Nup50, a protein of the nuclear pore complex, poses a problem of mixed chemistry at this site. Its strands expose methionines, phenylalanines and an isoleucine among charged side chains and loop backbone, so a binder has to cover greasy surface without leaving polar groups stranded. The binding effects described here, like the structures, are computed estimates that only experiment could confirm.

The target sequence: MLFHNVRPSLPCHPVDENGEESDEPPKVEVQEIKETDAFYSKKCKLFYKKETEFKEKGVGTLHLKTTADGKTQLLVRADTNLGNILLNILVQASTPCSRMGKNNVMVICVPNPVVDLNNPTNPVAMLIRVKTAEDADELHNILEKKKA

The starting design, a helical minibinder of 88 residues: SSLEEALEDLEKFLEELAPVFGSEEFKRESKAMAESLKSGQYEEMKEKLREMMKRFFGKDDEVLREIKEDAMRRVEKVIELKRREQQQ

The predicted pose of the binder on its target:
Amino acid sequence: MLFHNVRPSLPCHPVDENGEESDEPPKVEVQEIKETDAFYSKKCKLFYKKETEFKEKGVGTLHLKTTADGKTQLLVRADTNLGNILLNILVQASTPCSRMGKNNVMVICVPNPVVDLNNPTNPVAMLIRVKTAEDADELHNILEKKKA
Amino acid sequence: SSLEEALEDLEKFLEELAPVFGSEEFKRESKAMAESLKSGQYEEMKEKLREMMKRFFGKDDEVLREIKEDAMRRVEKVIELKRREQQQ
Repeated sequence: MLFHNVRPSLPCHPVDENGEESDEPPKVEVQEIKETDAFYSKKCKLFYKKETEFKEKGVGTLHLKTTADGKTQLLVRADTNLGNILLNILVQASTPCSRMGKNNVMVICVPNPVVDLNNPTNPVAMLIRVKTAEDADELHNILEKKKA
Repeated sequence: SSLEEALEDLEKFLEELAPVFGSEEFKRESKAMAESLKSGQYEEMKEKLREMMKRFFGKDDEVLREIKEDAMRRVEKVIELKRREQQQ
């Protein structure tokens, strides 16, 4: 009775040397987990409206992706070691998106993950804060184009 | 004209605010405010918007303050453009 441990067939590893750069090894850099099929990514802070105030959900990176059926996915991952998902929705034609304040974009959606266990299907105002007003304009324009 | 553009921008912004607050009272008052745009009573609209935002009781919520300031800037732009138009 024979069995084989199937070793993954790795294509030839590219030779991983940094010898062409001048004498500096890369600094310790924050390795951003790249969503390989994202067409837009931006660091952000995410809030959600609870009753009469906005509560912080976390700091992370927003990604926009095109799904296999041509819809736009909006995904926010926390900047923590685990990269937990802070928000994961489809941007639909009916999804309200608006510029609010200097550097925020507001999106009203049924959040995933749920933020209110007692009302898991209620739409919630989610506020996405980016670094600059230009960044907020860019994000808003992309979302409006993808809703059409 | 730039006044018409600012009025359309303000009206759209007020429509976008309604679902943020999720209250029938806010929806009714936003509709009344949009109708004030037709009458040209922009200073009264400014005061009405201020009163509406006061009813929203986020304590010292920086996000809500930013939204309020954004709304007031849009109203102030309309008022300034109307003032310039009347000076011609």

The binder's first helix lies over the target's Ser98, Met100, Met106 and Ile108, while its fourth runs from the target's Phe54 to the Gly101 loop. Every swap is made in the binder, and each step is compared with the template, the best design so far.

The first step puts phenylalanine in place of Glu16, a first-helix residue resting on the target's Ser98. The design ranks better and becomes the template. The ring keeps Ser98 and adds Pro96, Cys97, Met100, Met106 and Ile108, a largely nonpolar patch that probably suits a broad hydrophobic face better than a carboxylate.

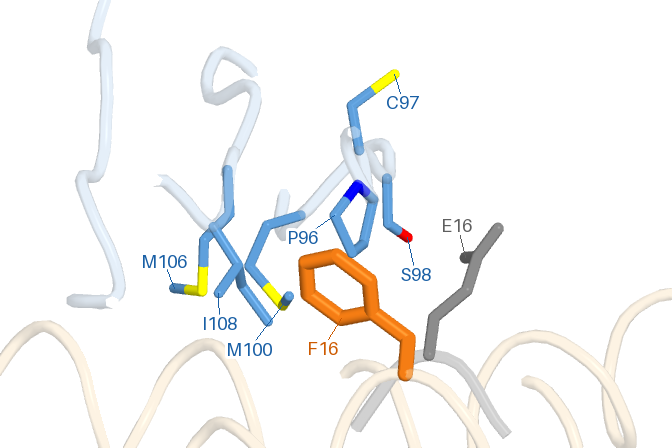
Phenylalanine in place of Glu16 by the target's Ser98, Met100 and Ile108, with the old side chain gray, the new one orange and target residues blue. Each close-up shows one of several predicted models, with close polar atoms joined by dashes; the text counts only contacts that most of the models share.

Next come tyrosine in place of Phe13, which lies on the target's Met100, methionine in place of the newly installed Phe16, and glutamate in place of Lys59, a loop residue grazing the target's Thr52. This ranks far worse. Tyr13 and Glu59 keep their predecessors' contacts, but Met16 misses the target's Cys97 and Met100. That lost coverage is the likeliest cause, though three swaps share the result.

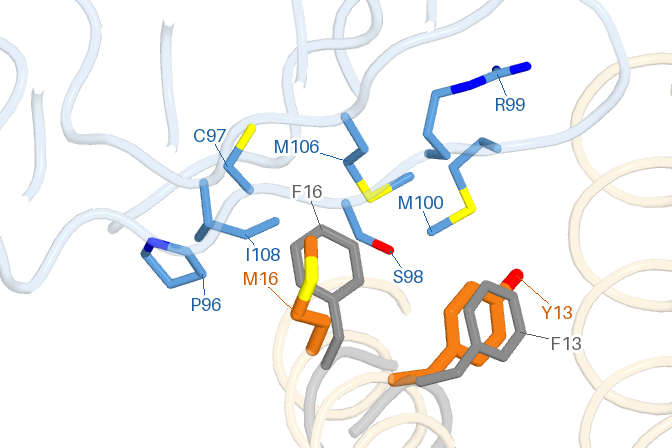
Methionine in place of Phe16 and tyrosine in place of Phe13, near the target's Cys97, Met100 and Met106.

The third step pairs arginine in place of Gly22, a loop residue with no steady contact, with aspartate in place of Glu66, which from the fourth helix hydrogen-bonds to the target's Asn104 and forms a salt bridge with Arg129. The pair ranks better, and both swaps are carried forward. Asp66 gives up the salt bridge but keeps Asn104, packs against Gly101 and hydrogen-bonds to the backbone of Lys102. The shorter side chain may fit this target loop more snugly, although Arg22, just brushing the target's Asn122, could contribute.

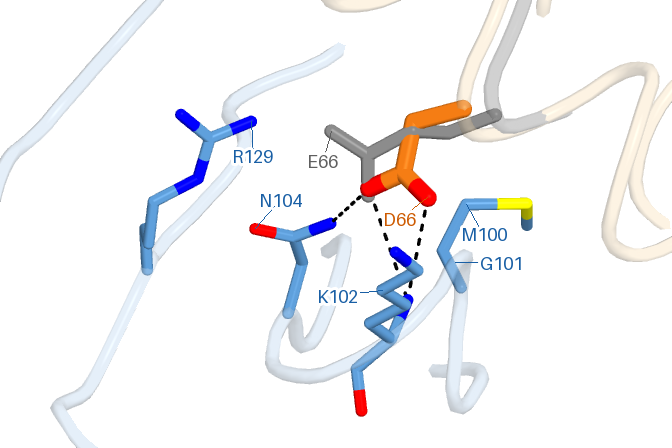
Aspartate in place of Glu66, with the target's Gly101, Lys102, Asn104 and Arg129.

Threonine in place of Lys59, which skims the target's Thr52 and Glu53, comes with arginine in place of Ile67, which sits against the target's Phe54 and Met100. The result ranks far worse, and the binder can no longer be placed with confidence. A charge forced between two hydrophobic side chains is a plausible explanation, but there are no reliable contacts to check it against.

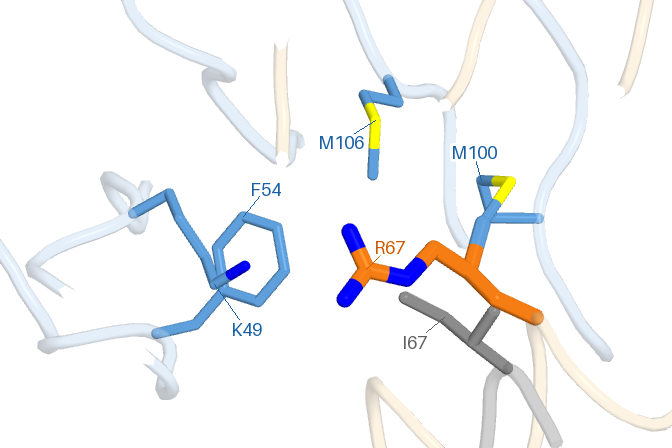
Arginine in place of Ile67, near the target's Phe54 and Met100.

Then we have lysine in place of Arg55, on the third helix and clear of the target, and leucine in place of Arg73, on the fourth and lightly touching the target's Gly101 and Lys102. The ranking is about the same, so the template stays. Neither new residue makes a steady contact, suggesting that the arginine's light touch is dispensable.

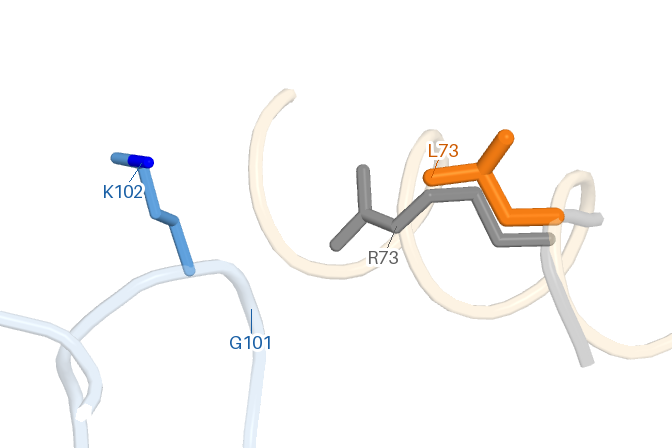
Leucine in place of Arg73, beside the target's Gly101 and Lys102.

Step six brings valine in place of Phe13, glutamine in place of Val63 and methionine in place of Ile67. On the target, the old residues cover Met100, the Phe47 and Phe54 pair, and Phe54 with Met100, respectively. The design ranks far worse, with no dependable binding pose. Shrinking one hydrophobic contact, making another polar and reshaping a third probably disturbs too much packing, but their shares cannot be separated.

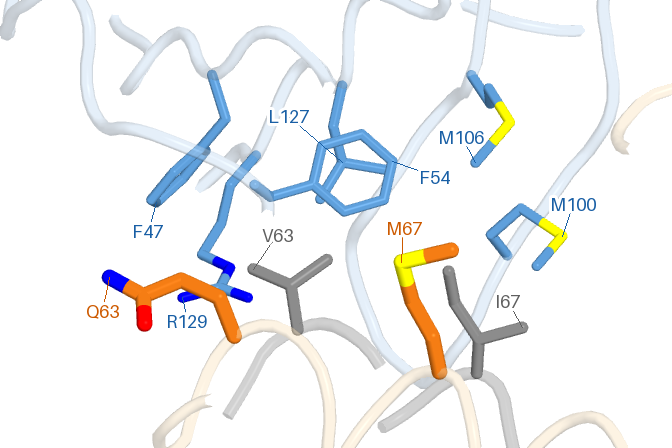
Methionine in place of Ile67 and glutamine in place of Val63, by the target's Phe47, Phe54 and Met100.

Alanine in place of Leu17, another first-helix neighbor of the target's Met100, is combined with tyrosine in place of Arg73, at the edge of the target's Gly101 loop. Together they rank worse. Ala17 hardly reaches Met100, and Tyr73 has no steady partner. Thinner packing on the methionine may matter, but either swap could be responsible.

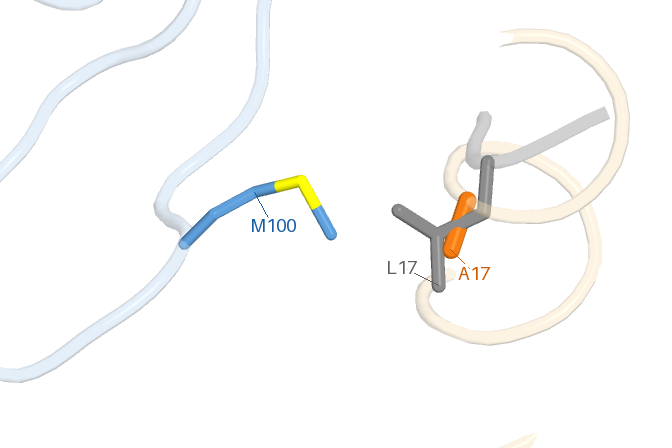
Alanine in place of Leu17, next to the target's Met100.

Alanine in place of Glu85 alters the far end of the fourth helix, away from the target. The rank is essentially unchanged and the swap is not kept. The alanine makes no contact either, which presumably explains the indifference.

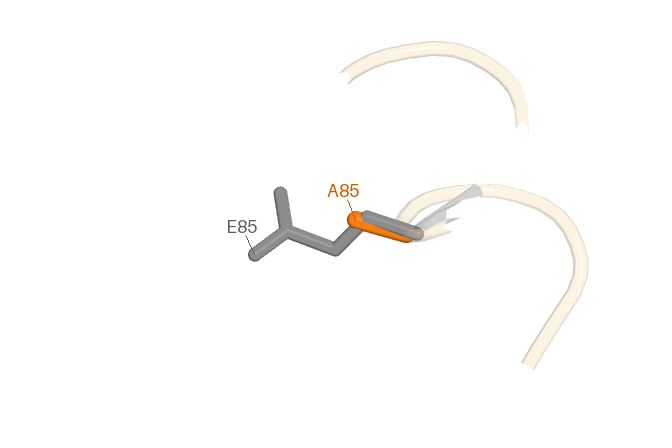
Alanine in place of Glu85, with no target residue near enough to draw.

The ninth step has asparagine in place of Asp61 and methionine in place of Glu80, which has no target partner. Asp61, in a binder loop, hydrogen-bonds to the backbone of the target's Phe54 and presses against the like-charged Glu53. The design ranks about level, leaving the template as it is. Asn61 only grazes Glu53 and loses the hydrogen bond, while Met80 stays out of contact. Relief from repulsion may offset the lost bond.

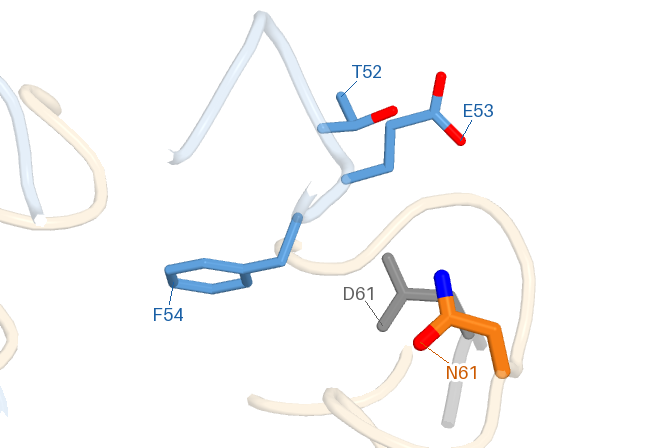
Asparagine in place of Asp61, by the target's Glu53 and Phe54.

Arginine in place of Lys59 revisits the loose contact with the target's Thr52 and Glu53. The ranking hardly moves, and lysine stays. Arg59 does hydrogen-bond to Thr52, but a bond at the rim, competing with water, is probably worth little.

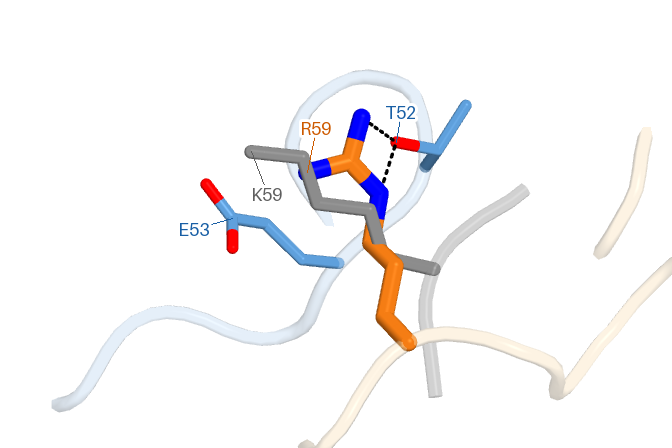
Arginine in place of Lys59, near the target's Thr52 and Glu53.

The next step combines leucine in place of Phe16, the ring on the nonpolar patch, glutamine in place of Leu64, which lies against the target's Phe54, and glycine in place of Arg73, beside the target's Gly101 loop. It ranks far worse. Like methionine before it, Leu16 misses the target's Cys97 and Met100. Gln64 leaves Phe54 for Glu53 and the backbone of Thr52, and Gly73 touches nothing steadily. Both helices lose hydrophobic packing, a likely cause, and glycine may also loosen the fourth helix.

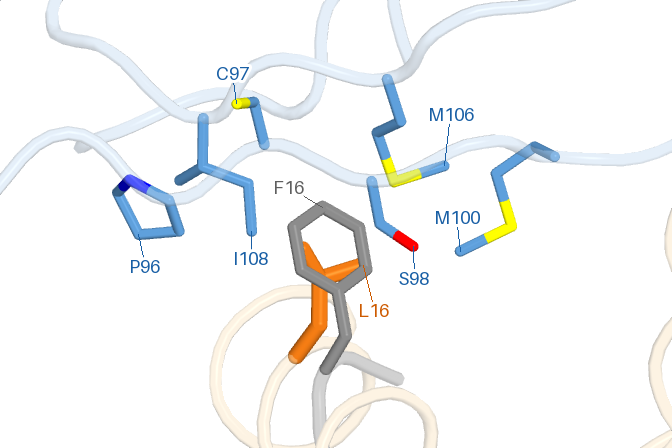
Leucine in place of Phe16, over the target's Cys97, Met100 and Met106.

Methionine in place of Phe16 on that same patch now comes with asparagine in place of Asp66, which holds the target's Lys102 backbone and Asn104. This ranks far worse, and the modelled pose becomes unreliable. Every design that gives up the ring has fallen steeply, which points to position 16, although the lost charge at 66 may add to it.

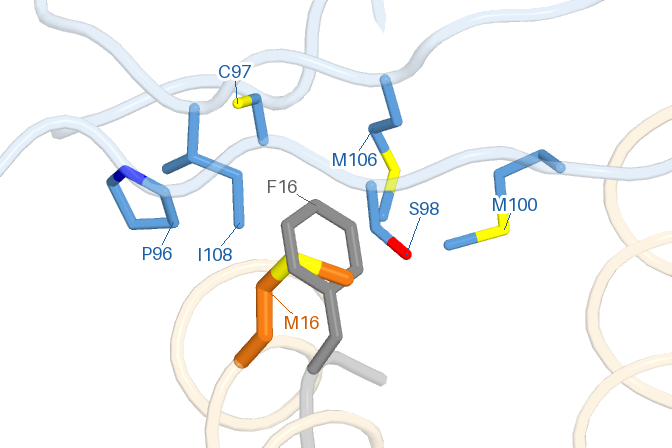
Methionine in place of Phe16, among the target's Pro96, Met100 and Ile108.

Step thirteen puts leucine in place of Pro19, a first-helix residue touching the target's Ile108, and serine in place of Gly58, a loop residue without steady contacts. The design ranks better and takes over as the template. Leu19 keeps Ile108 and adds the target's Pro96, while Ser58 finds no partner. Wider nonpolar coverage and a helix freed of a proline are plausible reasons, though the serine's part is unknown.

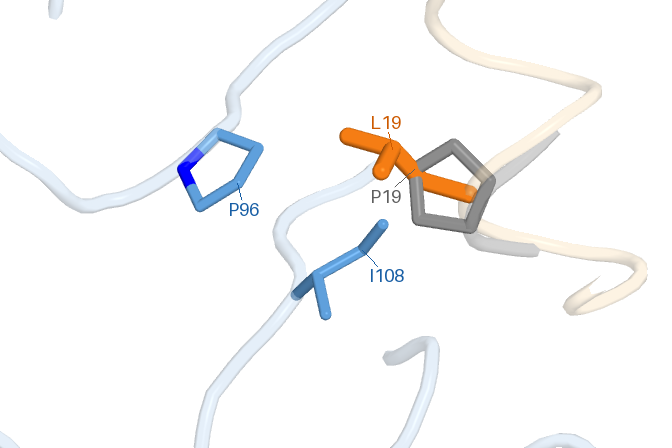
Leucine in place of Pro19, with the target's Pro96 and Ile108.

Three swaps follow: leucine in place of Val20, aspartate in place of Glu62 and glutamine in place of Asp66. Val20 nestles against the target's Lys49, Met106 and Ala125, Glu62 forms a salt bridge with Arg129, and Asp66 grips the Gly101 loop. The combination ranks worse. Asp62 keeps the salt bridge, but Leu20 loses Ala125 and Gln66 retains only Asn104. Both longer side chains may fit poorly, and position 66 again lacks the backbone bond when its side chain is extended.

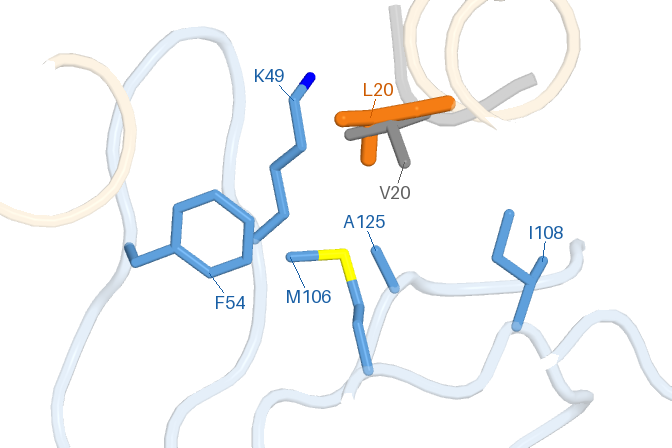
Leucine in place of Val20, near the target's Lys49, Met106 and Ala125.

Tyrosine in place of Phe13, on the target's Met100, is now joined by arginine in place of Gln41, in a loop, and isoleucine in place of the binder's Met52, on the third helix. Neither of those two positions contacts the target. The trio ranks better and is adopted. Tyr13 still lies on Met100 and the others remain out of contact, so the contacts do not explain the gain. It does suggest that tyrosine was not the main trouble in the second step.

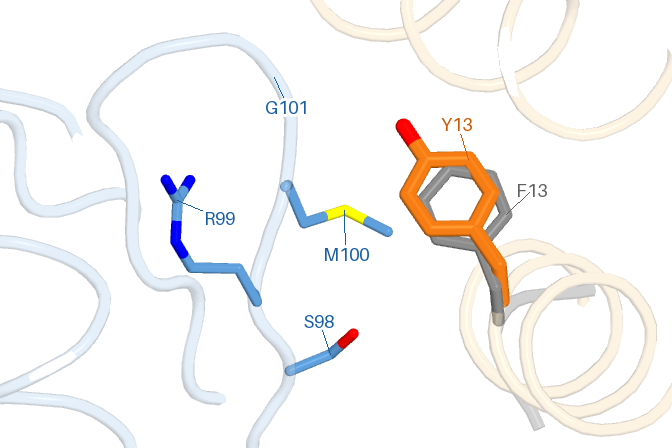
Tyrosine in place of Phe13, beside the target's Arg99 and Met100.

Tyrosine in place of Arg73, which skims the target's Gly101 and Lys102, is then tried alone. It ranks worse and is dropped. Tyr73 makes no steady contact, while the binder's Leu17, Val63 and Leu64 slip off the target's Met100, Phe47 and Phe54, respectively. Since leucine was tolerated here, the ring may be shifting the binder indirectly. This swap could also account for the decline seen with Ala17.

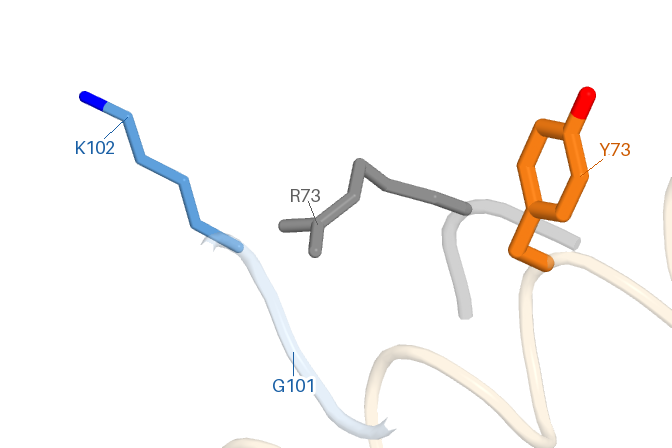
Tyrosine in place of Arg73, by the target's Gly101 and Lys102.

The best design overall is the template from step fifteen, which ranks far better than the start and has a confidently predicted interface. It carries Tyr13, Phe16, Leu19, Arg22, Arg41, Ile52, Ser58 and Asp66.

Its sequence: SSLEEALEDLEKYLEFLALVFRSEEFKRESKAMAESLKSGRYEEMKEKLREIMKRFFSKDDEVLRDIKEDAMRRVEKVIELKRREQQQ

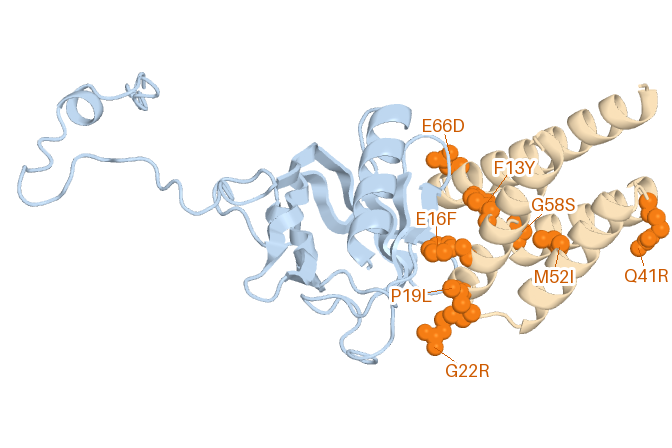
The final complex, with the target pale blue, the binder pale orange and side chains that differ from the start as orange spheres.

For this target, the predictions favor hydrophobic packing from two helices, edged with backbone hydrogen bonds. The clearest preference is phenylalanine at binder position 16, spanning the target's patch from Pro96 to Ile108. With less certainty, because those swaps came in groups, they favor an aromatic ring at 13 over the target's Met100, leucine at 19, a compact valine at 20, and nonpolar Val63, Leu64 and Ile67 around the target's Phe54.

At the polar edge, they favor a short aspartate at 66, which in the final model reaches both the target's Gly101 loop and Arg129. The binder's Glu62 also pairs with Arg129, while its Asp61 and Asp70 hydrogen-bond to the target's backbone. The predictions argue against methionine or leucine at 16, polar or charged residues over the target's Phe54, and tyrosine at 73, and they show little reward for an extra hydrogen bond at the rim.